A protein surface that mixes greasy side chains, exposed backbone and scattered charges sets a binder a chemical problem: it must cover the nonpolar parts closely without stranding polar groups away from water. Here the surface belongs to a putative RNA-binding Zn ribbon-like protein from Pseudonocardia, and the binder is a nanobody. All structures and binding outcomes below are computed, and none comes from an experiment.

Target sequence: MPLPAWVAPDETKPAPMPLLLVQAFVNTFEADSDTDLLREPDSARHWLTAAGLADAATVLGYEELRVAREVRESVRAVLAANAGGPPPGAAVLAPLRAAARASTPLFEIDPIGRVHIEPSPRSGSEIAWTGLLIVIRDAQADGTWQRLKACENHECGWAFYDRSHGRRGRWCEMSGCGNRVKNRNLRARRRA

Starting nanobody: EVQLVESGGGLVQPGGSLRLSCAASDYISRFNYVGWYRQAPGKGREFVAAIMVRFFTSYADSVKGRFTISRDNSKNTVYLQMNSLRAEDTAVYYCAAQDKKKPDEDYWGQGTQVTVSS

Predicted structure:
Amino acid sequence: MPLPAWVAPDETKPAPMPLLLVQAFVNTFEADSDTDLLREPDSARHWLTAAGLADAATVLGYEELRVAREVRESVRAVLAANAGGPPPGAAVLAPLRAAARASTPLFEIDPIGRVHIEPSPRSGSEIAWTGLLIVIRDAQADGTWQRLKACENHECGWAFYDRSHGRRGRWCEMSGCGNRVKNRNLRARRRA
Amino acid sequence: EVQLVESGGGLVQPGGSLRLSCAASDYISRFNYVGWYRQAPGKGREFVAAIMVRFFTSYADSVKGRFTISRDNSKNTVYLQMNSLRAEDTAVYYCAAQDKKKPDEDYWGQGTQVTVSS
Repeated sequence: MPLPAWVAPDETKPAPMPLLLVQAFVNTFEADSDTDLLREPDSARHWLTAAGLADAATVLGYEELRVAREVRESVRAVLAANAGGPPPGAAVLAPLRAAARASTPLFEIDPIGRVHIEPSPRSGSEIAWTGLLIVIRDAQADGTWQRLKACENHECGWAFYDRSHGRRGRWCEMSGCGNRVKNRNLRARRRA
Repeated sequence: EVQLVESGGGLVQPGGSLRLSCAASDYISRFNYVGWYRQAPGKGREFVAAIMVRFFTSYADSVKGRFTISRDNSKNTVYLQMNSLRAEDTAVYYCAAQDKKKPDEDYWGQGTQVTVSS
């Protein structure tokens, strides 16, 4: 399947759906080019809407985008811990915890009696944090979360999905990091 | 074994509407991702619309505001409502899905033809 347009065009280590959404959200910032799709209202609305995290009713002023970038960086820090980095501290997690406290999950029962967690119907004014957190929670439950990582190069932090045996991948394949990774041959080297 | 069957294609005038259906052989909640793709003659398959985990929807820029993806769990069916159709929407439309159990494997339907012509 072709990757959605909201995925970075140079993505080489995509997570499976729907976890790819979380990966792409973190990768709205690219350190190598100093590009941040969540910096300006027009680019942010385009990306968030394309990814389904916003709609026409969603308020996306300067303050909402600052909060969105803070939540993104909380998630990046958790992904860095998945790569073997230190656990994020309370200050780093605070934006993500605030989004969780504002979230409105509910249970849905499908026609054969299976229980699903879904967001409450939206009033439409906020970024879809509830849905994003449900994706994260489901990935934690099915074991795929531990494979989603942020690059151990602190100047990079690119999110990637580790498909290696033993879940030992540490580095992304971004242009700058890719050169260091290519020089050490990490991608071809550690698949066992 | 998962099977996806598309229907609802046909010939329509510009400005007209069609509703495509994708029927799954299993429960639709089994899939983490159900999407519509299209392929015009001589071109590659392009993304049209998707529904993820039953509540995230995404659309290509070229169809946003005109097309709506939805699902009906009781019929194990995903729909693509296509309004304000244009000649450039002419293509074979494919349903695709990603299985929760095998998330790296793609499932495709056979396709249904949509022709927008005066």

Residues are numbered sequentially along each chain, not by an antibody scheme. Each design is compared with the parent sequence, the best one so far.

Versus the parent sequence, Phe56Trp in CDR2 is predicted to bind far worse. Phe56 nestles among target Leu21, Gly52, Leu53, Gly131, Leu132 and Val135, whereas the tryptophan variant has no reliable modelled placement. The larger indole probably overfills this nonpolar pocket, and Phe56 stays.

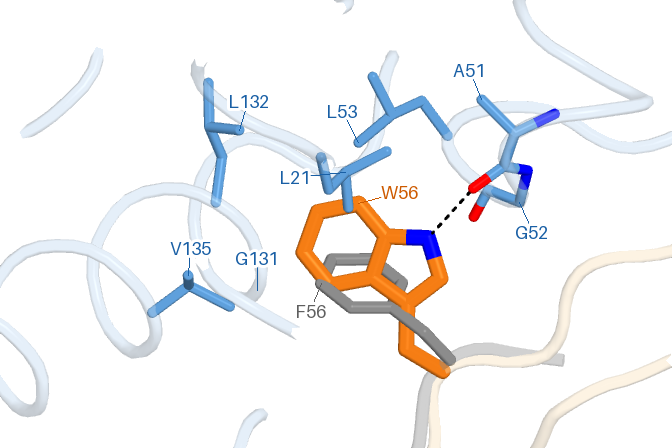
Phe56Trp near target Leu21, Gly52 and Gly131, with the old side chain gray, the new one orange and target residues blue. In every panel, a dashed line is a polar contact in that particular model; the discussion ignores those that don't recur across predictions.

The interaction made by the variant with Asn32Ser in CDR1, Val53Leu in CDR2 and Asp104Glu in CDR3 is predicted to gain strength. Ser32 keeps the hydrogen bond to the target's Met17 backbone, and Leu53, like valine, touches target Pro18. The longer Glu104 retains the salt bridge to target Arg163 and now lies against that residue too. No single mutation can be credited, and all three enter the parent sequence.

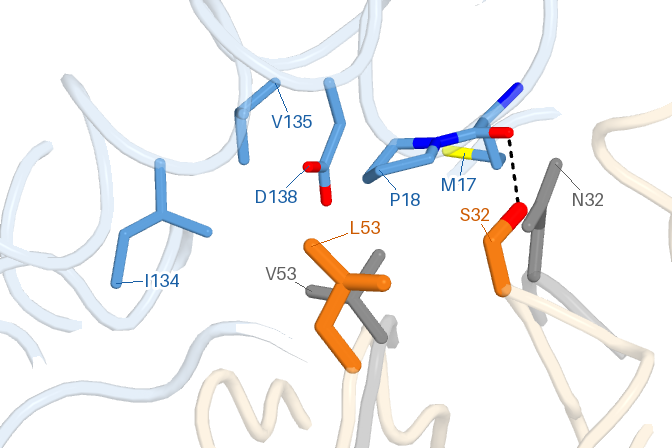
Val53Leu and Asn32Ser near target Met17, Pro18, Ile134 and Val135.

Gln98Val in CDR3 is expected to improve binding. Valine gives up glutamine's hydrogen bond to the target's Met17 backbone but still touches that residue. Binder Ser32 loses its bond there too, while binder Leu53 moves from target Pro18 to Pro119 and Ile134. A compact nonpolar side chain may let the loops settle better, outweighing the lost bonds. Val98 is carried forward.

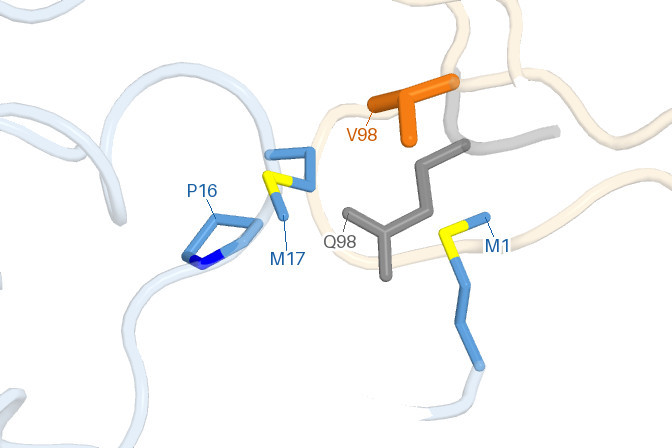
Gln98Val beside target Met1, Pro16 and Met17.

With the parent sequence as the baseline, Met52Ile in CDR2 lowers predicted affinity. Both side chains touch target Pro18, but binder Leu53 loses target Pro119 and Ile134, while binder Phe55 picks up Gly131 and Ile134. Branching near the backbone may rearrange a loop that flexible methionine accommodates. Met52 stays.

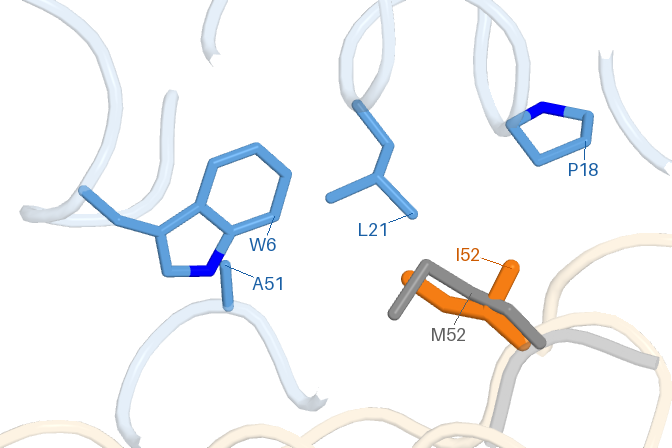
Met52Ile near target Trp6, Pro18, Leu21 and Ala51.

Introducing Lys101Asn in CDR3 should leave binding intact. Lysine sits near the like charge of target Arg114, which asparagine only grazes. Any repulsion relieved seems small, and the parent sequence is unchanged.

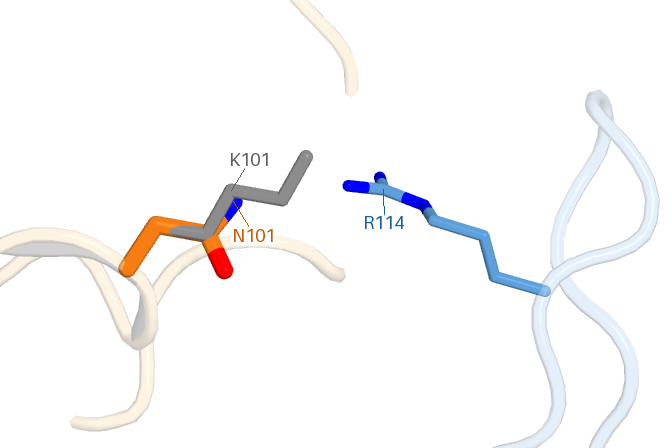
Lys101Asn beside target Arg114.

Phe56Ile in CDR2 with Asp106Glu in CDR3 probably makes a better binder, according to the prediction. Ile56 keeps target Leu21, Gly52 and Gly131 but lets go of Leu53, and binder Met52 now reaches target Leu21. Glu106, like aspartate, touches target Met1 and hydrogen bonds to its backbone. A smaller nonpolar residue may suit the pocket that tryptophan seems to overfill, though the two effects cannot be separated. Both mutations join the parent sequence.

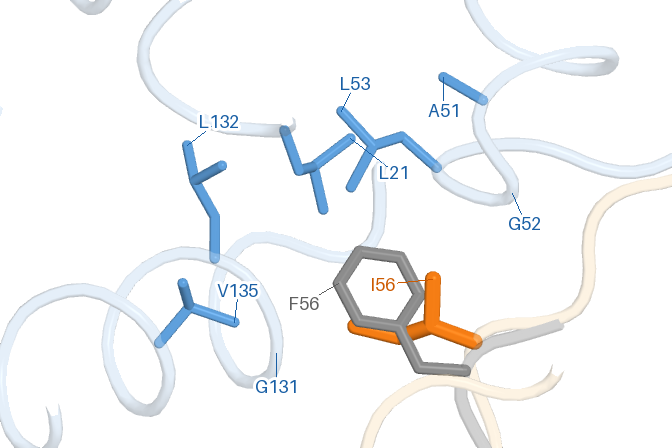
Phe56Ile among target Leu21, Gly52, Leu53 and Gly131.

Versus the parent sequence, Ser32Trp, Arg54His and Pro103Gln, one in each CDR, are together predicted to bind far worse. The nanobody shifts on the target. Trp32 trades target Pro18 for Met17, and Gln103 leaves target Asp142 and Thr144 to hydrogen bond with the Met17 backbone. His54 touches target Glu118 and Pro119 but lacks arginine's salt bridge to Glu108. Added bulk, lost charge or a looser CDR3 could each contribute, and none of the mutations is kept.

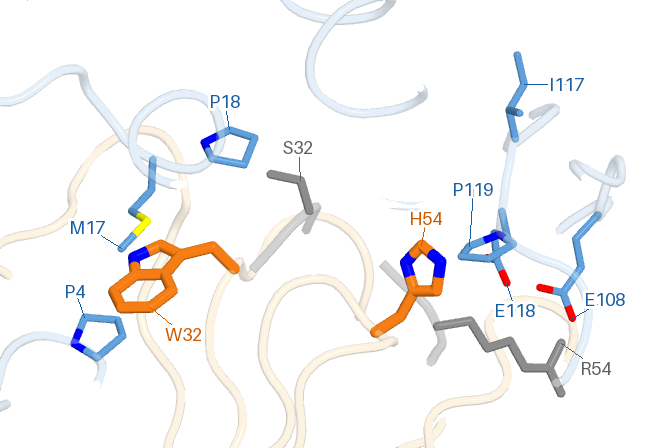
Arg54His and Ser32Trp near target Met17, Pro18, Glu108 and Glu118.

The interaction made by the Phe55Tyr variant, altered in CDR2, is predicted to keep the strength of the parent sequence. Either ring lies along target Pro119, Ser120 and Pro121. The added hydroxyl finds no evident partner, and Phe55 stays.

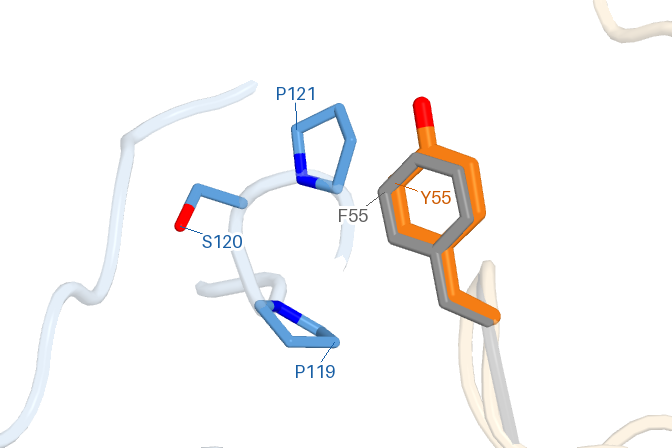
Phe55Tyr against target Pro119, Ser120 and Pro121.

Tyr33Ser, Ile56Asn and Glu106Pro, spread over the three CDRs, are expected to weaken binding greatly. Ser33 keeps target Met17 but loses Met1, and Pro106 touches Met1 without the hydrogen bond. Asn56 swaps nonpolar contacts for a bond to the target's Gly52 backbone. A polar amide in a greasy pocket and a weaker hold on the target's N-terminus are both plausible costs. The set is dropped.

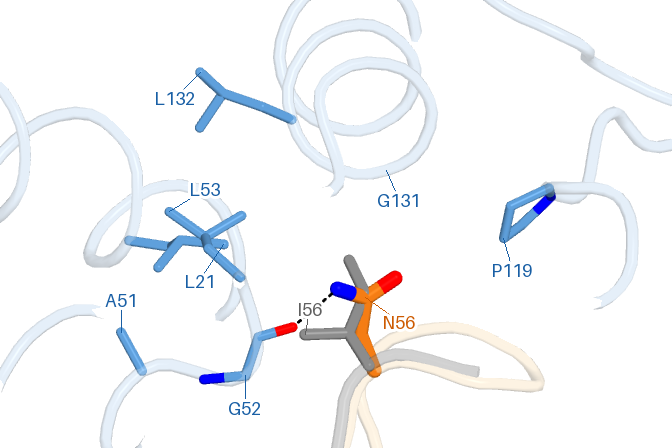
Ile56Asn near target Leu21, Gly52 and Gly131.

With the parent sequence as the baseline, Val98Leu in CDR3 lowers computed affinity. Leucine reaches target Met1 as well as Met17, but in CDR2, Met52 loses target Leu21 and Leu53 loses target Pro119 and Gly131. Like glutamine, leucine is longer than valine, and that length may disturb the fit elsewhere. Val98 remains.

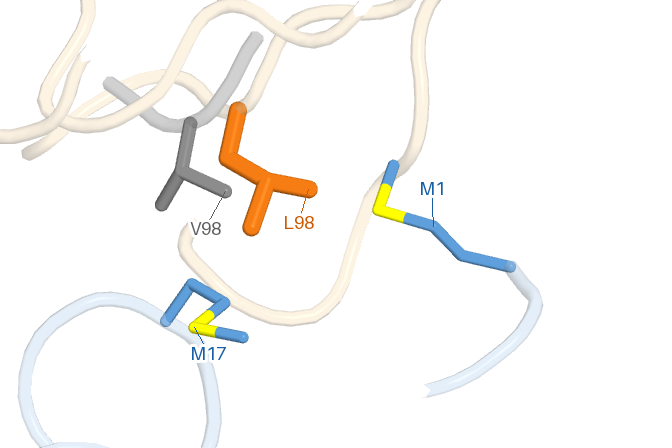
Val98Leu beside target Met1 and Met17.

Introducing Tyr27Leu, Ser29Arg and Tyr33Asp into CDR1 is predicted to lower binding sharply. Leu27 loses steady contact with target Pro111 and Ile112. Arg29 replaces a lightly engaged serine and brings positive charge up to target Arg114. Asp33 gives up target Met1 and sets a carboxylate against nonpolar Met17 and Pro18. Either charge could be costly, and the parent sequence stands.

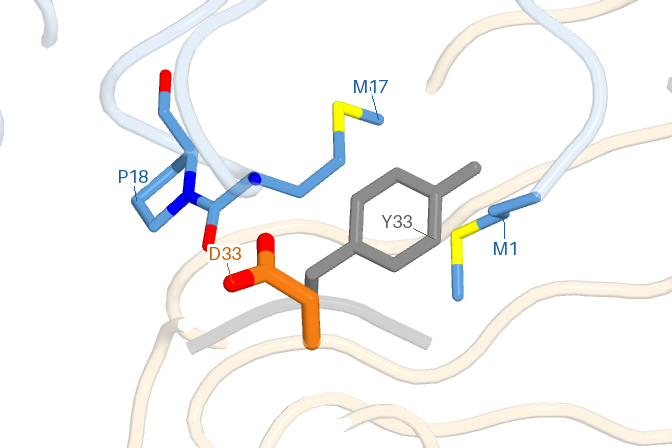
Tyr33Asp near target Met1, Met17 and Pro18.

Met52Phe, Phe55Met and Ser58Tyr, all in CDR2, probably make a far worse binder in the model. Phe52 keeps target Pro18 but exchanges Leu21 for Val135, while Met55 preserves the old ring's contacts. Tyr58 touches target Trp6, Met17 and Ala51 but forfeits serine's hydrogen bonds to Trp6 and the Ala50 backbone. The new rings may crowd the site, and the mutations are discarded.

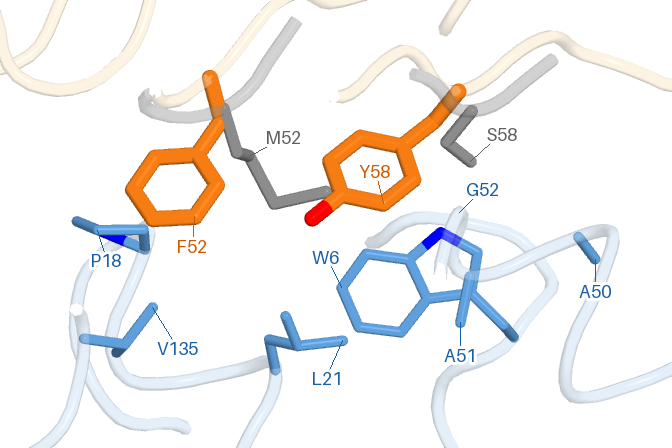
Ser58Tyr and Met52Phe near target Trp6, Pro18, Leu21 and Ala50.

Versus the parent sequence, Phe55Met alone is predicted to bind equally well. Methionine covers the same target stretch, Pro119 to Pro121, so a ring appears unnecessary. This points to positions 52 and 58 as the likelier sources of the previous loss. Phe55 is retained.

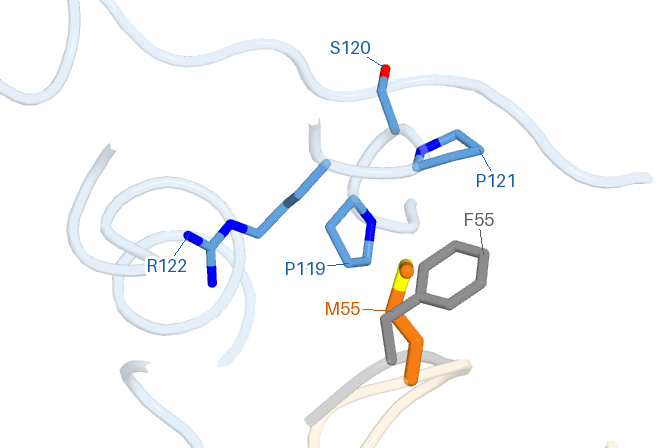
Phe55Met along target Pro119, Ser120, Pro121 and Arg122.

The interaction made by the Tyr27Val variant, altered in CDR1, is expected to hold its strength. Valine keeps target Pro111 and exchanges Ile112 for Asp110. This tolerance suggests that losing the ring is not what chiefly hurts the earlier CDR1 triple mutant. With nothing gained, Tyr27 stays.

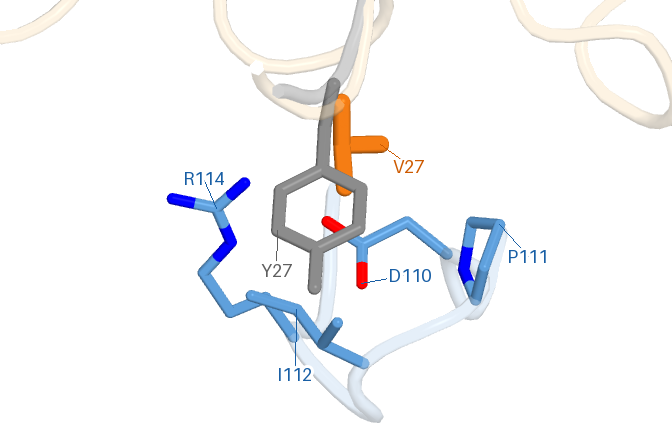
Tyr27Val near target Asp110, Pro111, Ile112 and Arg114.

Met52Tyr with Phe55Val in CDR2 is expected to weaken binding. Tyr52 keeps target Pro18 and adds Trp6 and Met17 but loses Leu21. The short Val55 reaches only Pro119 of its former target partners. Either may be responsible, although every replacement tried for Met52 is less flexible and appears in a design predicted to be weaker. Neither is kept.

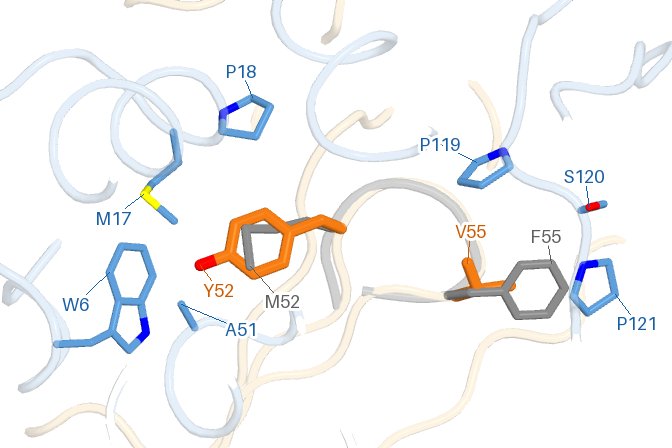
Met52Tyr and Phe55Val near target Trp6, Pro18, Pro119 and Pro121.

With the parent sequence as the baseline, Pro103Leu in CDR3 lowers predicted affinity. Proline rests against target Asp142 and Thr144, whereas leucine turns to Pro16. Glutamine also abandons that patch, so proline's ring may hold the loop in a useful shape. Pro103 stays.

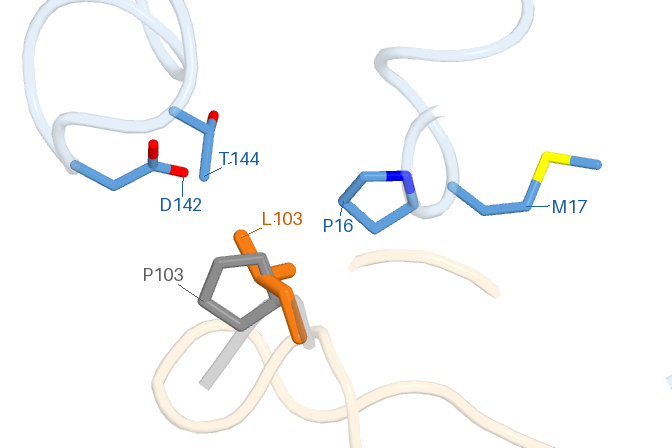
Pro103Leu near target Pro16, Met17, Asp142 and Thr144.

Introducing Lys101Ser in CDR3 should leave binding intact. Serine removes the like charge near target Arg114 and makes no lasting contact of its own. As with asparagine, the position seems to matter little, and Lys101 remains.

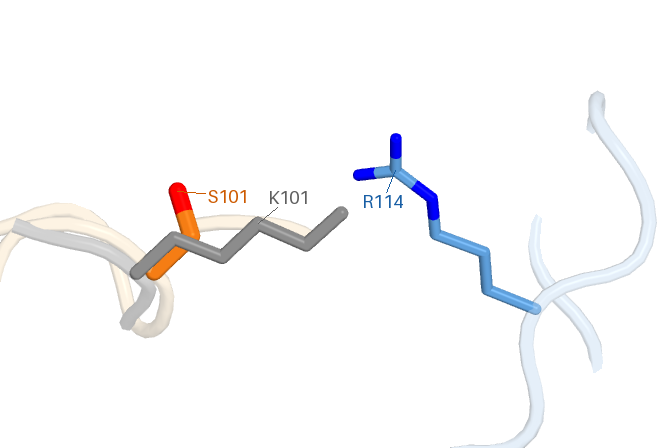
Lys101Ser near target Arg114.

The best design overall carries Asn32Ser, Val53Leu, Phe56Ile, Gln98Val, Asp104Glu and Asp106Glu. It has a confidently modelled interface and is predicted to bind far better than the starting nanobody.

Final nanobody: EVQLVESGGGLVQPGGSLRLSCAASDYISRFSYVGWYRQAPGKGREFVAAIMLRFITSYADSVKGRFTISRDNSKNTVYLQMNSLRAEDTAVYYCAAVDKKKPEEEYWGQGTQVTVSS

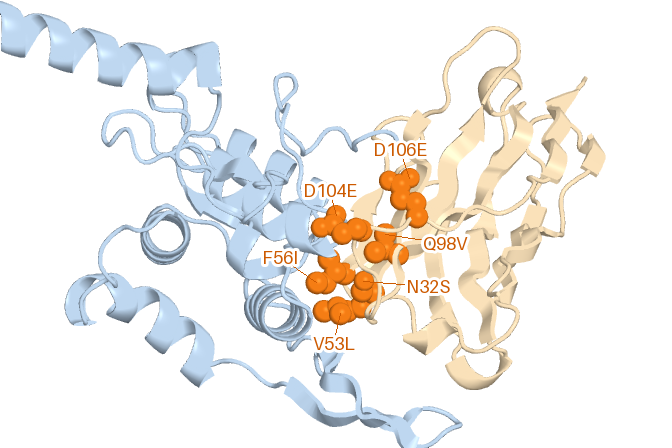
The whole final complex, with the target pale blue, the binder pale orange and side chains that differ from the start as orange spheres.

Against this target, the predictions favor nonpolar side chains of well-matched size. In CDR2, that means flexible Met52 against target Pro18 and Leu21, Leu53 against target Pro119, Ile134 and Val135, and Ile56 in the pocket by target Leu21, Gly52 and Gly131. Binder position 55 accepts phenylalanine, tyrosine or methionine. At the target's N-terminal segment, compact binder Val98 meets Met17, while Tyr33 and framework residues Tyr37 and Trp108 cover Met1. Binder Pro103 is preferred in CDR3, and positions 27 and 101 tolerate the single mutations tried.

The favored design adds polar links around this core, though none is tested alone. Binder Arg54 pairs with target Glu108, binder Arg71 and Lys100 with Glu118, and binder Glu104 with Arg163. Binder Ser58 hydrogen bonds to target Trp6 and Ala50, and binder Glu106 to Met1. The predictions argue most directly against tryptophan at binder position 56, isoleucine at 52, and leucine at 98 or 103. Less certainly, since these come only in combination, they disfavor rings at 32, 52 or 58, small polar residues at 33 or 56, and arginine at 29.